# Nanobody swaps against a Pythium Pleckstrin homology domain protein

The target is the Bacterial Pleckstrin homology domain-containing protein from Pythium, possibly just one domain of it.

Target sequence: MKIGVVSDLTGGADICAPVTDLASLQALAFLAPSEGALLALSSAKEEYTFTNEALVTVTGASAMSTKRTVQRYEYQTHHLHALRFETCGVTDRDCELKFAMGRQEFSIDIAKAEQTTAQFYYRVLSELSRAQEEHLRQWDFAKLALDASVRATTVQDTSGGGKLLVEQTNALQEWYHTTFSTTNPRCYKSVLETALQRASST

Starting nanobody: DVQLVESGGGLVQPGGSLRLSCAASESSVSIYNMAWYRQGPGEQRELVAVIWVLGSTSYADSVKGRFTISRDNAKNMVYLLMSNLRPEDTAVYYCNRFFDNPWGQGTQVTVSS

Co-folded model of the target and the binder:
């Protein structure tokens, strides 16, 4: 085994292939009723399922282990970033798909024969990452714009101040609720389905 | 795993309609992203329509507004309703799980006067 700590340390049992028989996914037992698997990769030891709401991973200590750890990385709270695809060289037996979800890093080894599918998955995940970043920027910008508007507005209170204050507070609460819901979605179904369609057409 | 058989192809005049069927066995179509593909003479295979596991549908630009993909979970069937057919729709049509191999035999659709 190589000593380099940044290199891929997985053996052959960790080399993933695309999963097209979604009924075989262990992750299905852990999904919410409104959740569905859209793409997945698996090996003897590892399963990676991208749903409309999250990355769900199922990992074992070995191919023979019956104990599995299930982890969930929701798109709402875990930005997919640092996406990288490392192609196979002549002597390599696998390609690598690397990314982070929030602070958790992932390196998925994909069989050399599946390089085209790995490139397809890279394109889909790139669209997801881009959509998440746009939502984060929209929320940040909306908050800054509201703060600037409040600071720019100077209104002397009138005799109806109590009733006006309640009305203004309700309007602001509605704005926050609506804007947060729009810029912090739980579900990325449309983004992923569109990306899947586009990537399969090229 | 799932077994899929396409049917419903044939010869049709331009402007006509045709419904393709995909009968599934072994597994329910409701748990897959299901798709129709086509391959015309001398052409590469292209994605025509998808019905996603969550129920939404997607279409190639060339068929939007003319084709409708649907499924019947009780009968374990996927359908492609093709309307206002054109000569360029002539192809062998294949039903499969989205982005999967191998392909079945398909069903031939020929649009000519």

Every structure and effect described here comes from computational prediction rather than measurement.

## CDR2 and the target's Glu193 helix

The first design is W52Y. The binder's Trp52, in CDR2, rests against Glu193 and Leu196 on a target helix. Flag on W52Y: a large predicted affinity loss. The variant cannot be placed reliably on the target, perhaps because tyrosine covers less of the helix than the broad indole ring does. The starting nanobody remains the working design.

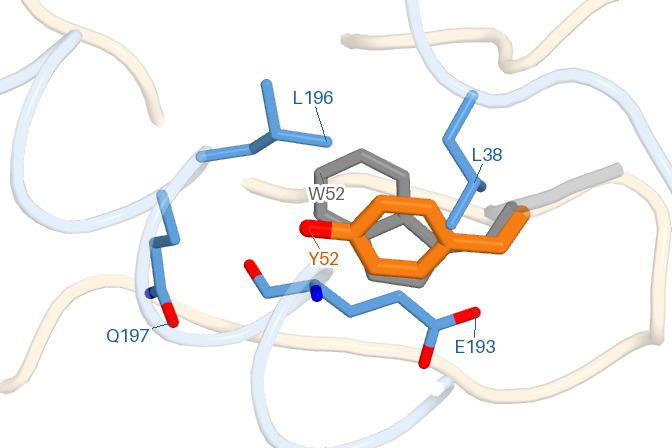
W52Y laid onto the earlier pose, with the old side chain gray, the new one orange, and target Leu38, Glu193, Leu196 and Gln197 blue. Dashes in these pictures mark polar contacts in a single prediction; the discussion ignores those that don't recur across predictions.

Next is L54W+S58R. The binder's Leu54 touches target Gly36, Asn52 and Lys189, while its Ser58 meets target Gln197. This variant behaves as a compromised binder in the prediction. Trp54 adds target Leu38 and Glu193, and Arg58 makes a salt bridge to Glu193 and hydrogen bonds to Ser190 and Thr194. However, the binder's Asn33, Val53 and Arg97 each lose an interaction, so the added bulk may shift the whole fit.

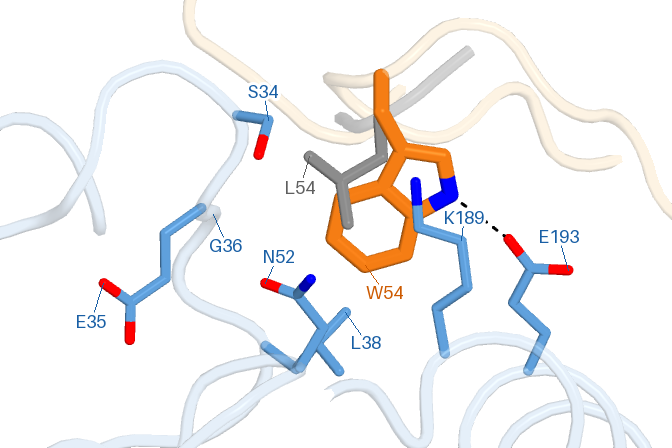
L54W beside target Gly36, Leu38, Asn52, Lys189 and Glu193.

L54Q+F99Y changes the same leucine along with CDR3's Phe99, which lies against target Thr117 and Phe120. For this variant, predicted affinity falls steeply relative to the working design. No dependable binding arrangement emerges. Both swaps put polar groups on nonpolar side chains, which could be costly to bury, but their effects cannot be separated.

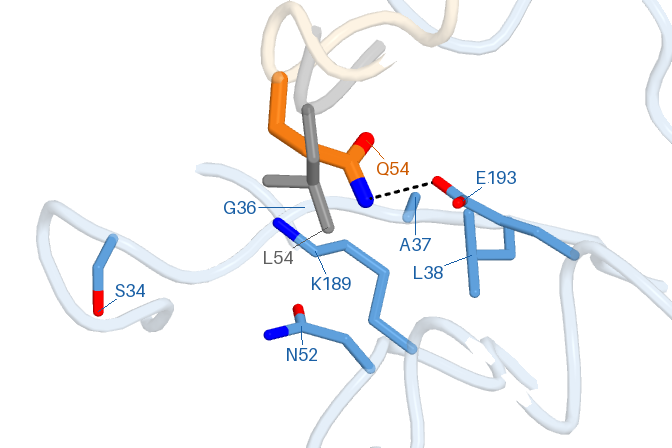
L54Q with target Gly36, Leu38, Asn52 and Lys189.

## CDR1, CDR3 and the target's Asp21 loop

Y32F alters CDR1, where the binder's Tyr32 hydrogen-bonds to target Asp21 and leans on Asp21 and Leu22. Here's the takeaway for Y32F: modelled binding deteriorates sharply. There is no trustworthy pose to inspect. Since only a hydroxyl is removed, the hydrogen bond to Asp21 probably supplies something the ring alone cannot.

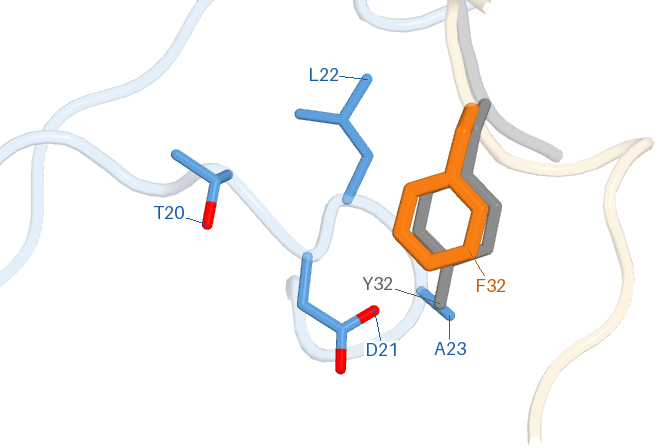
Y32F next to target Thr20, Asp21, Leu22 and Ala23.

Y32S+N33P replaces that tyrosine and its neighbor Asn33, which hydrogen-bonds to the backbone of target Leu38. Owing to these swaps, the complex is expected to weaken greatly. Ser32 only grazes the target, and Pro33 touches target Leu22 without bonding to Leu38. Serine is probably too short to bond with Asp21, and proline has no hydrogen bond donor.

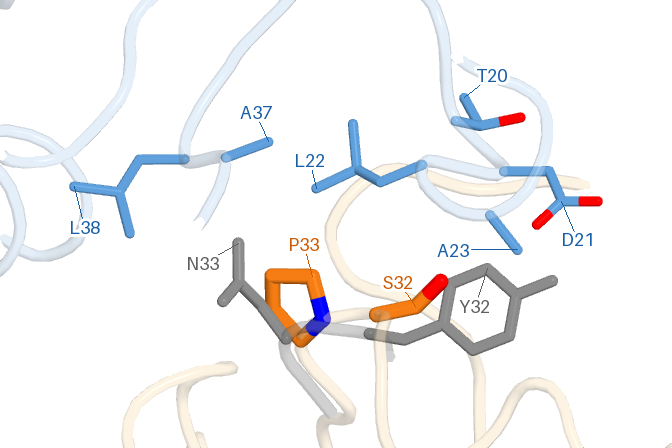
Y32S+N33P with target Asp21, Leu22, Ala37 and Leu38.

Y32L+F98D pairs another Tyr32 swap with one at CDR3's Phe98, which sits against target Phe120, Leu196 and Ser200. Flag on this pair: a large computed loss of affinity. The binder's placement becomes uncertain. Either swap could be responsible, since leucine's side chain cannot hydrogen-bond to target Asp21 and aspartate brings a charge to a mostly greasy patch.

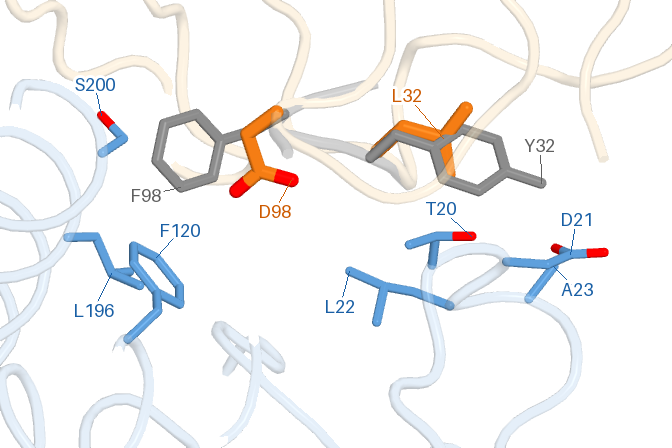
Y32L+F98D laid onto the earlier pose, with target Asp21, Leu22, Phe120, Leu196 and Ser200.

W52R+D100N changes the binder's Trp52, on target Glu193 and Leu196, and its Asp100, which hydrogen-bonds to target Thr20. The variant is modelled as a severely compromised binder. It has no convincing docked position. Arginine might look like a partner for Glu193, but it is probably a poor substitute for a flat ring against Leu196. The share due to D100N is unknown.

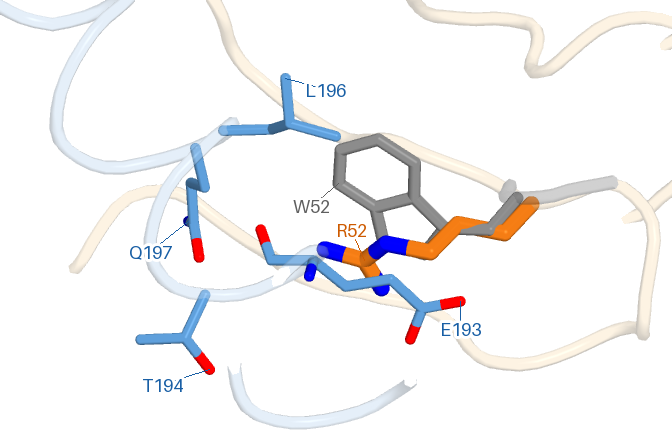
W52R laid onto the earlier pose, with target Glu193, Thr194, Leu196 and Gln197.

Y32N returns to the binder tyrosine that bonds to target Asp21 and touches Leu22. For the Y32N variant, predicted affinity rises relative to the working design. Asn32 keeps those contacts and adds a hydrogen bond to the Leu22 backbone, so a compact amide that can both donate and accept seems to suit this spot. Elsewhere, the binder's Asp1 loses both a backbone bond and a like-charge encounter with Asp21, and its Arg97 loses a bond to target Thr20. This becomes the working design.

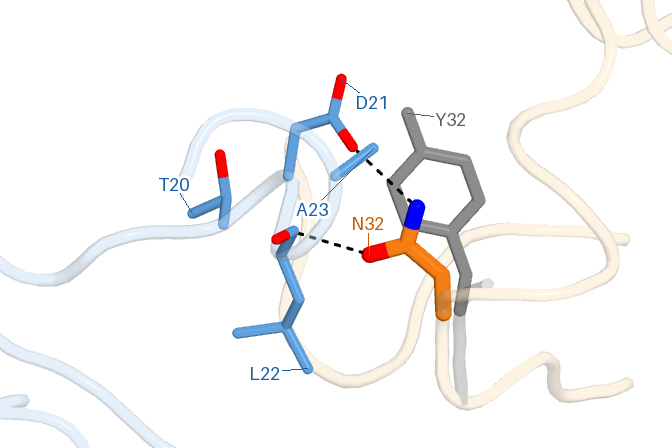
Y32N beside target Thr20, Asp21, Leu22 and Ala23.

## The hydrophobic contacts around target Phe120 and Leu196

L54I+F98W changes the binder's Leu54, by target Gly36, Asn52 and Lys189, and its Phe98, now on target Leu196 and Ser200. The takeaway here is that predicted binding deteriorates badly. No reliable complex is found. Both residues stay hydrophobic, so shape may be the issue: isoleucine branches closer to the backbone, and tryptophan needs more room.

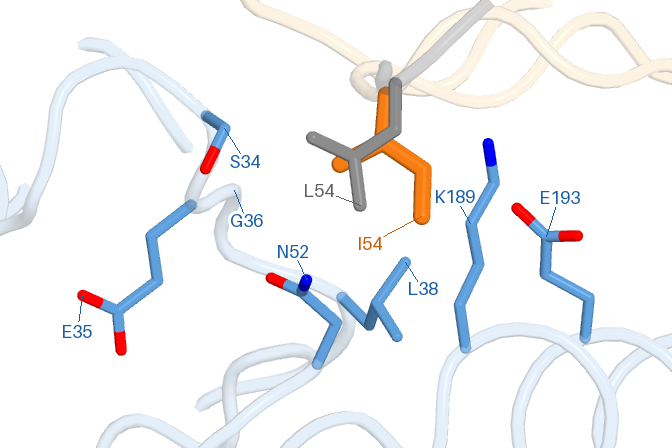
L54I among target Gly36, Leu38, Asn52 and Lys189.

N32G+F99W replaces the binder's Asn32, bonded to target Asp21 and Leu22, and its Phe99, resting on target Phe120. Owing to this pair, the modelled complex weakens. Trp99 keeps Phe120 and reaches target Ser200, but Gly32 makes no lasting contact. The missing amide bonds are the likelier cause, though neither swap is tested alone.

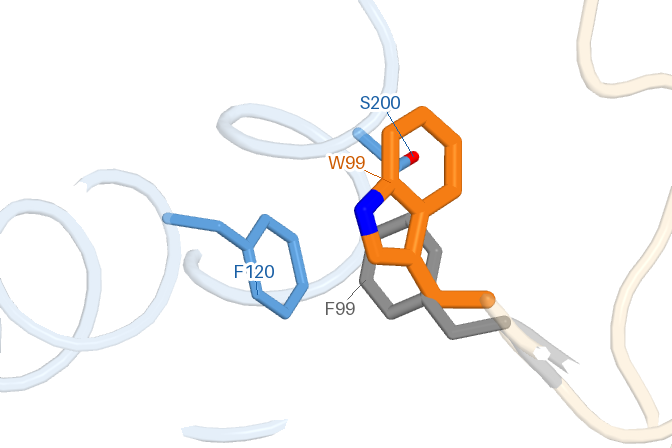
F99W with target Phe120 and Ser200.

In S28Y+F98M, the binder's Ser28 starts out just brushing target Asp21 and Ala23, while its Phe98 lies on target Leu196 and Ser200. Flag on S28Y+F98M: a predicted affinity loss. Tyr28 hardly engages Asp21, and Met98 only skims the helix, although the binder's Phe99 picks up Leu196. A flexible methionine may fill this space less well than a phenyl ring.

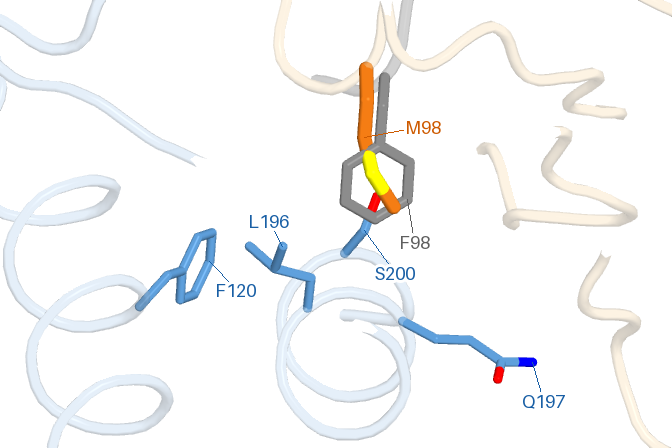
F98M near target Phe120, Leu196, Gln197 and Ser200.

## The helix face and target Thr20

W52R+D100T swaps the binder's Trp52, on target Glu193 and Leu196, and its Asp100, which now simply touches target Thr20. This variant behaves as a much poorer binder in the calculation. Its pose is unresolved. W52R is common to this design and W52R+D100N, which casts suspicion on it without isolating it.

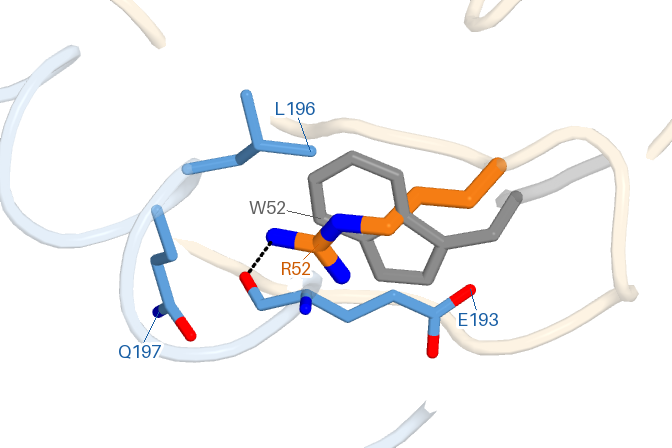
W52R with target Glu193, Leu196 and Gln197.

S58D+R97I changes the binder's Ser58, now in faint contact with target Gln197, and its Arg97, which forms a salt bridge with target Asp21. For this variant, expected affinity falls relative to the working design. Ile97 touches target Thr20 but cannot pair with a charge. Asp58 meets Gln197 while sitting near the target's negative Glu193, and the binder's Tyr59 loses its backbone bond to Gln197. Either electrostatic change could hurt.

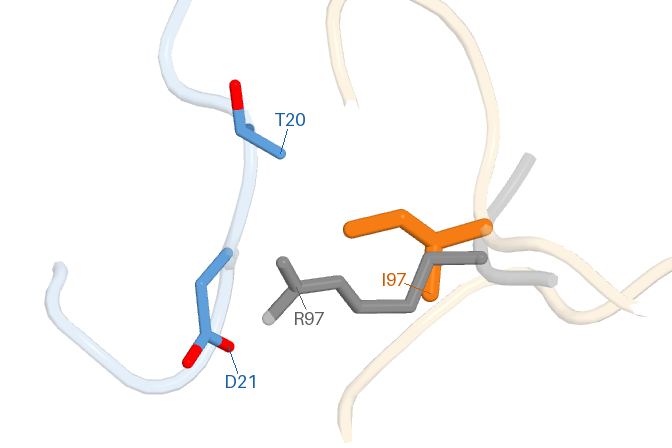
R97I beside target Thr20 and Asp21.

W52Y is now tried with Asn32 in place, again replacing the indole that covers target Glu193 and Leu196. Here's the takeaway for W52Y: computed binding deteriorates greatly. Tyr52 touches both residues and hydrogen-bonds to the Glu193 backbone, and the binder's Ser56 gains a bond to target Lys189. These contacts don't explain the drop, though the smaller ring surface might.

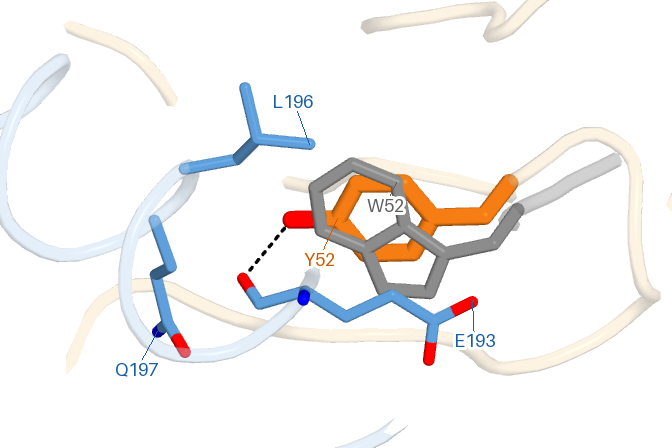
W52Y against target Glu193, Leu196 and Gln197.

W52K puts lysine at the same contact with target Glu193 and Leu196. Owing to W52K, the complex is predicted to weaken drastically. No credible pose results. Because this swap comes alone, it suggests that a positive charge near Glu193 cannot make up for tryptophan's packing.

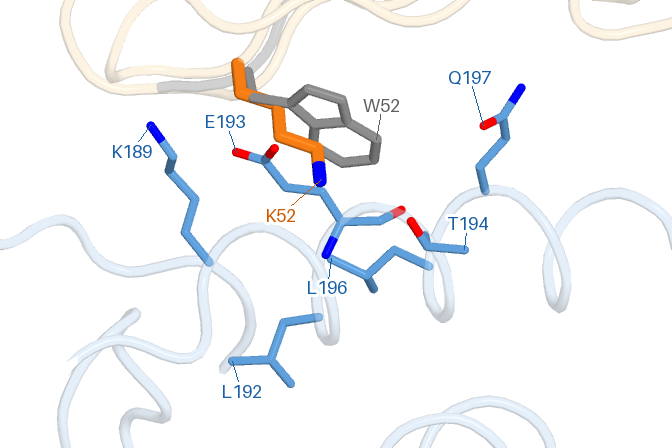
W52K laid onto the earlier pose, with target Lys189, Glu193, Leu196 and Gln197.

S58D+D100S changes the binder's Ser58, at the edge of target Gln197, and its Asp100, against target Thr20. Flag on S58D+D100S: a predicted no-op for affinity, or close to it. Asp58 again meets Gln197 near target Glu193, Ser100 scarcely reaches Thr20, and the binder's Ser27 gains a bond to target Asp21. This points to R97I as the costlier half of S58D+R97I, unless D100S is compensating here. Neither swap is kept.

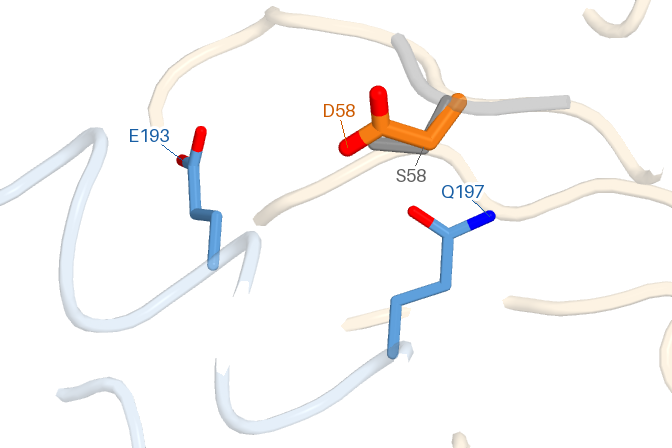
S58D with target Glu193 and Gln197.

W52Y+F98Y changes two binder aromatics that share target Leu196, with Trp52 also on Glu193 and Phe98 on Ser200. The variant is predicted to be a heavily compromised binder. Its position on the target is unclear. W52Y alone already brings a large computed loss, so little can be concluded about Tyr98.

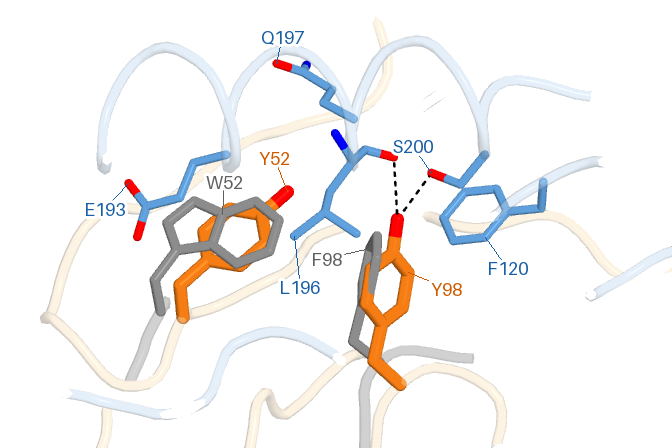
W52Y+F98Y with target Phe120, Glu193, Leu196 and Ser200.

## CDR1 at target Ala23

S28P+I31A changes the binder's Ser28, which lightly brushes target Asp21 and Ala23, and its Ile31, which rests on Ala23. For this variant, predicted affinity rises relative to the working design. Pro28 and Ala31 both sit against Ala23, the binder's Ser27 bonds to Asp21, and its Leu54 gains target Glu35. Proline may steady the loop while the smaller alanine lets it settle, but neither can be credited alone. Both swaps are kept.

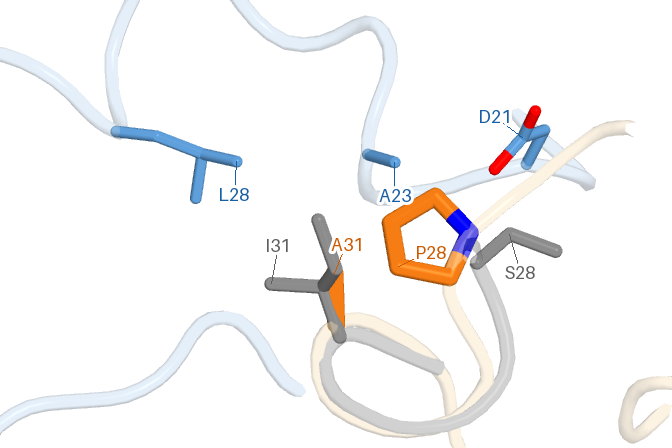
S28P+I31A with target Asp21, Ala23 and Leu28.

## The whole interface

The best design overall is S28P+I31A+Y32N. It is predicted to bind far better than the starting nanobody, and its interface is modelled with confidence.

Final sequence: DVQLVESGGGLVQPGGSLRLSCAASESPVSANNMAWYRQGPGEQRELVAVIWVLGSTSYADSVKGRFTISRDNAKNMVYLLMSNLRPEDTAVYYCNRFFDNPWGQGTQVTVSS

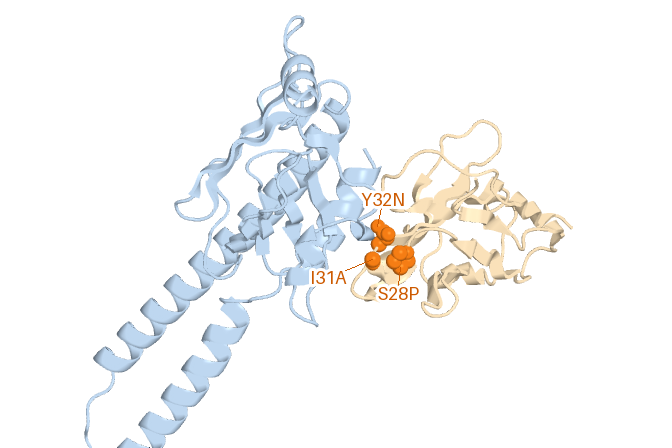
The final complex, with the target pale blue, the binder pale orange and the side chains changed by S28P+I31A+Y32N as orange spheres.

Around target Asp21 and Leu22, the predictions favor well-placed polar groups on the binder: Asn32 bonding to both residues, with Ser27 and a positive Arg97 also engaging Asp21. Next to them, the compact pair Pro28 and Ala31 suits target Ala23, and the binder's Asn33 holds the backbone of target Leu38.

Across the rest of the site, they favor binder Trp52 over target Glu193 and Leu196, binder Leu54 by target Gly36, and phenylalanines at binder positions 98 and 99 against target Phe120, Leu196 and Ser200. The case for Trp52 is the firmest of these, since the others change only in pairs. Binder positions 58 and 100 appear more tolerant.

The predictions argue against replacing Trp52, giving position 32 a side chain that cannot bond to target Asp21, or adding polarity or bulk at the hydrophobic contacts. Be wary, too, of swaps that gain contacts locally while disturbing those in the other loops.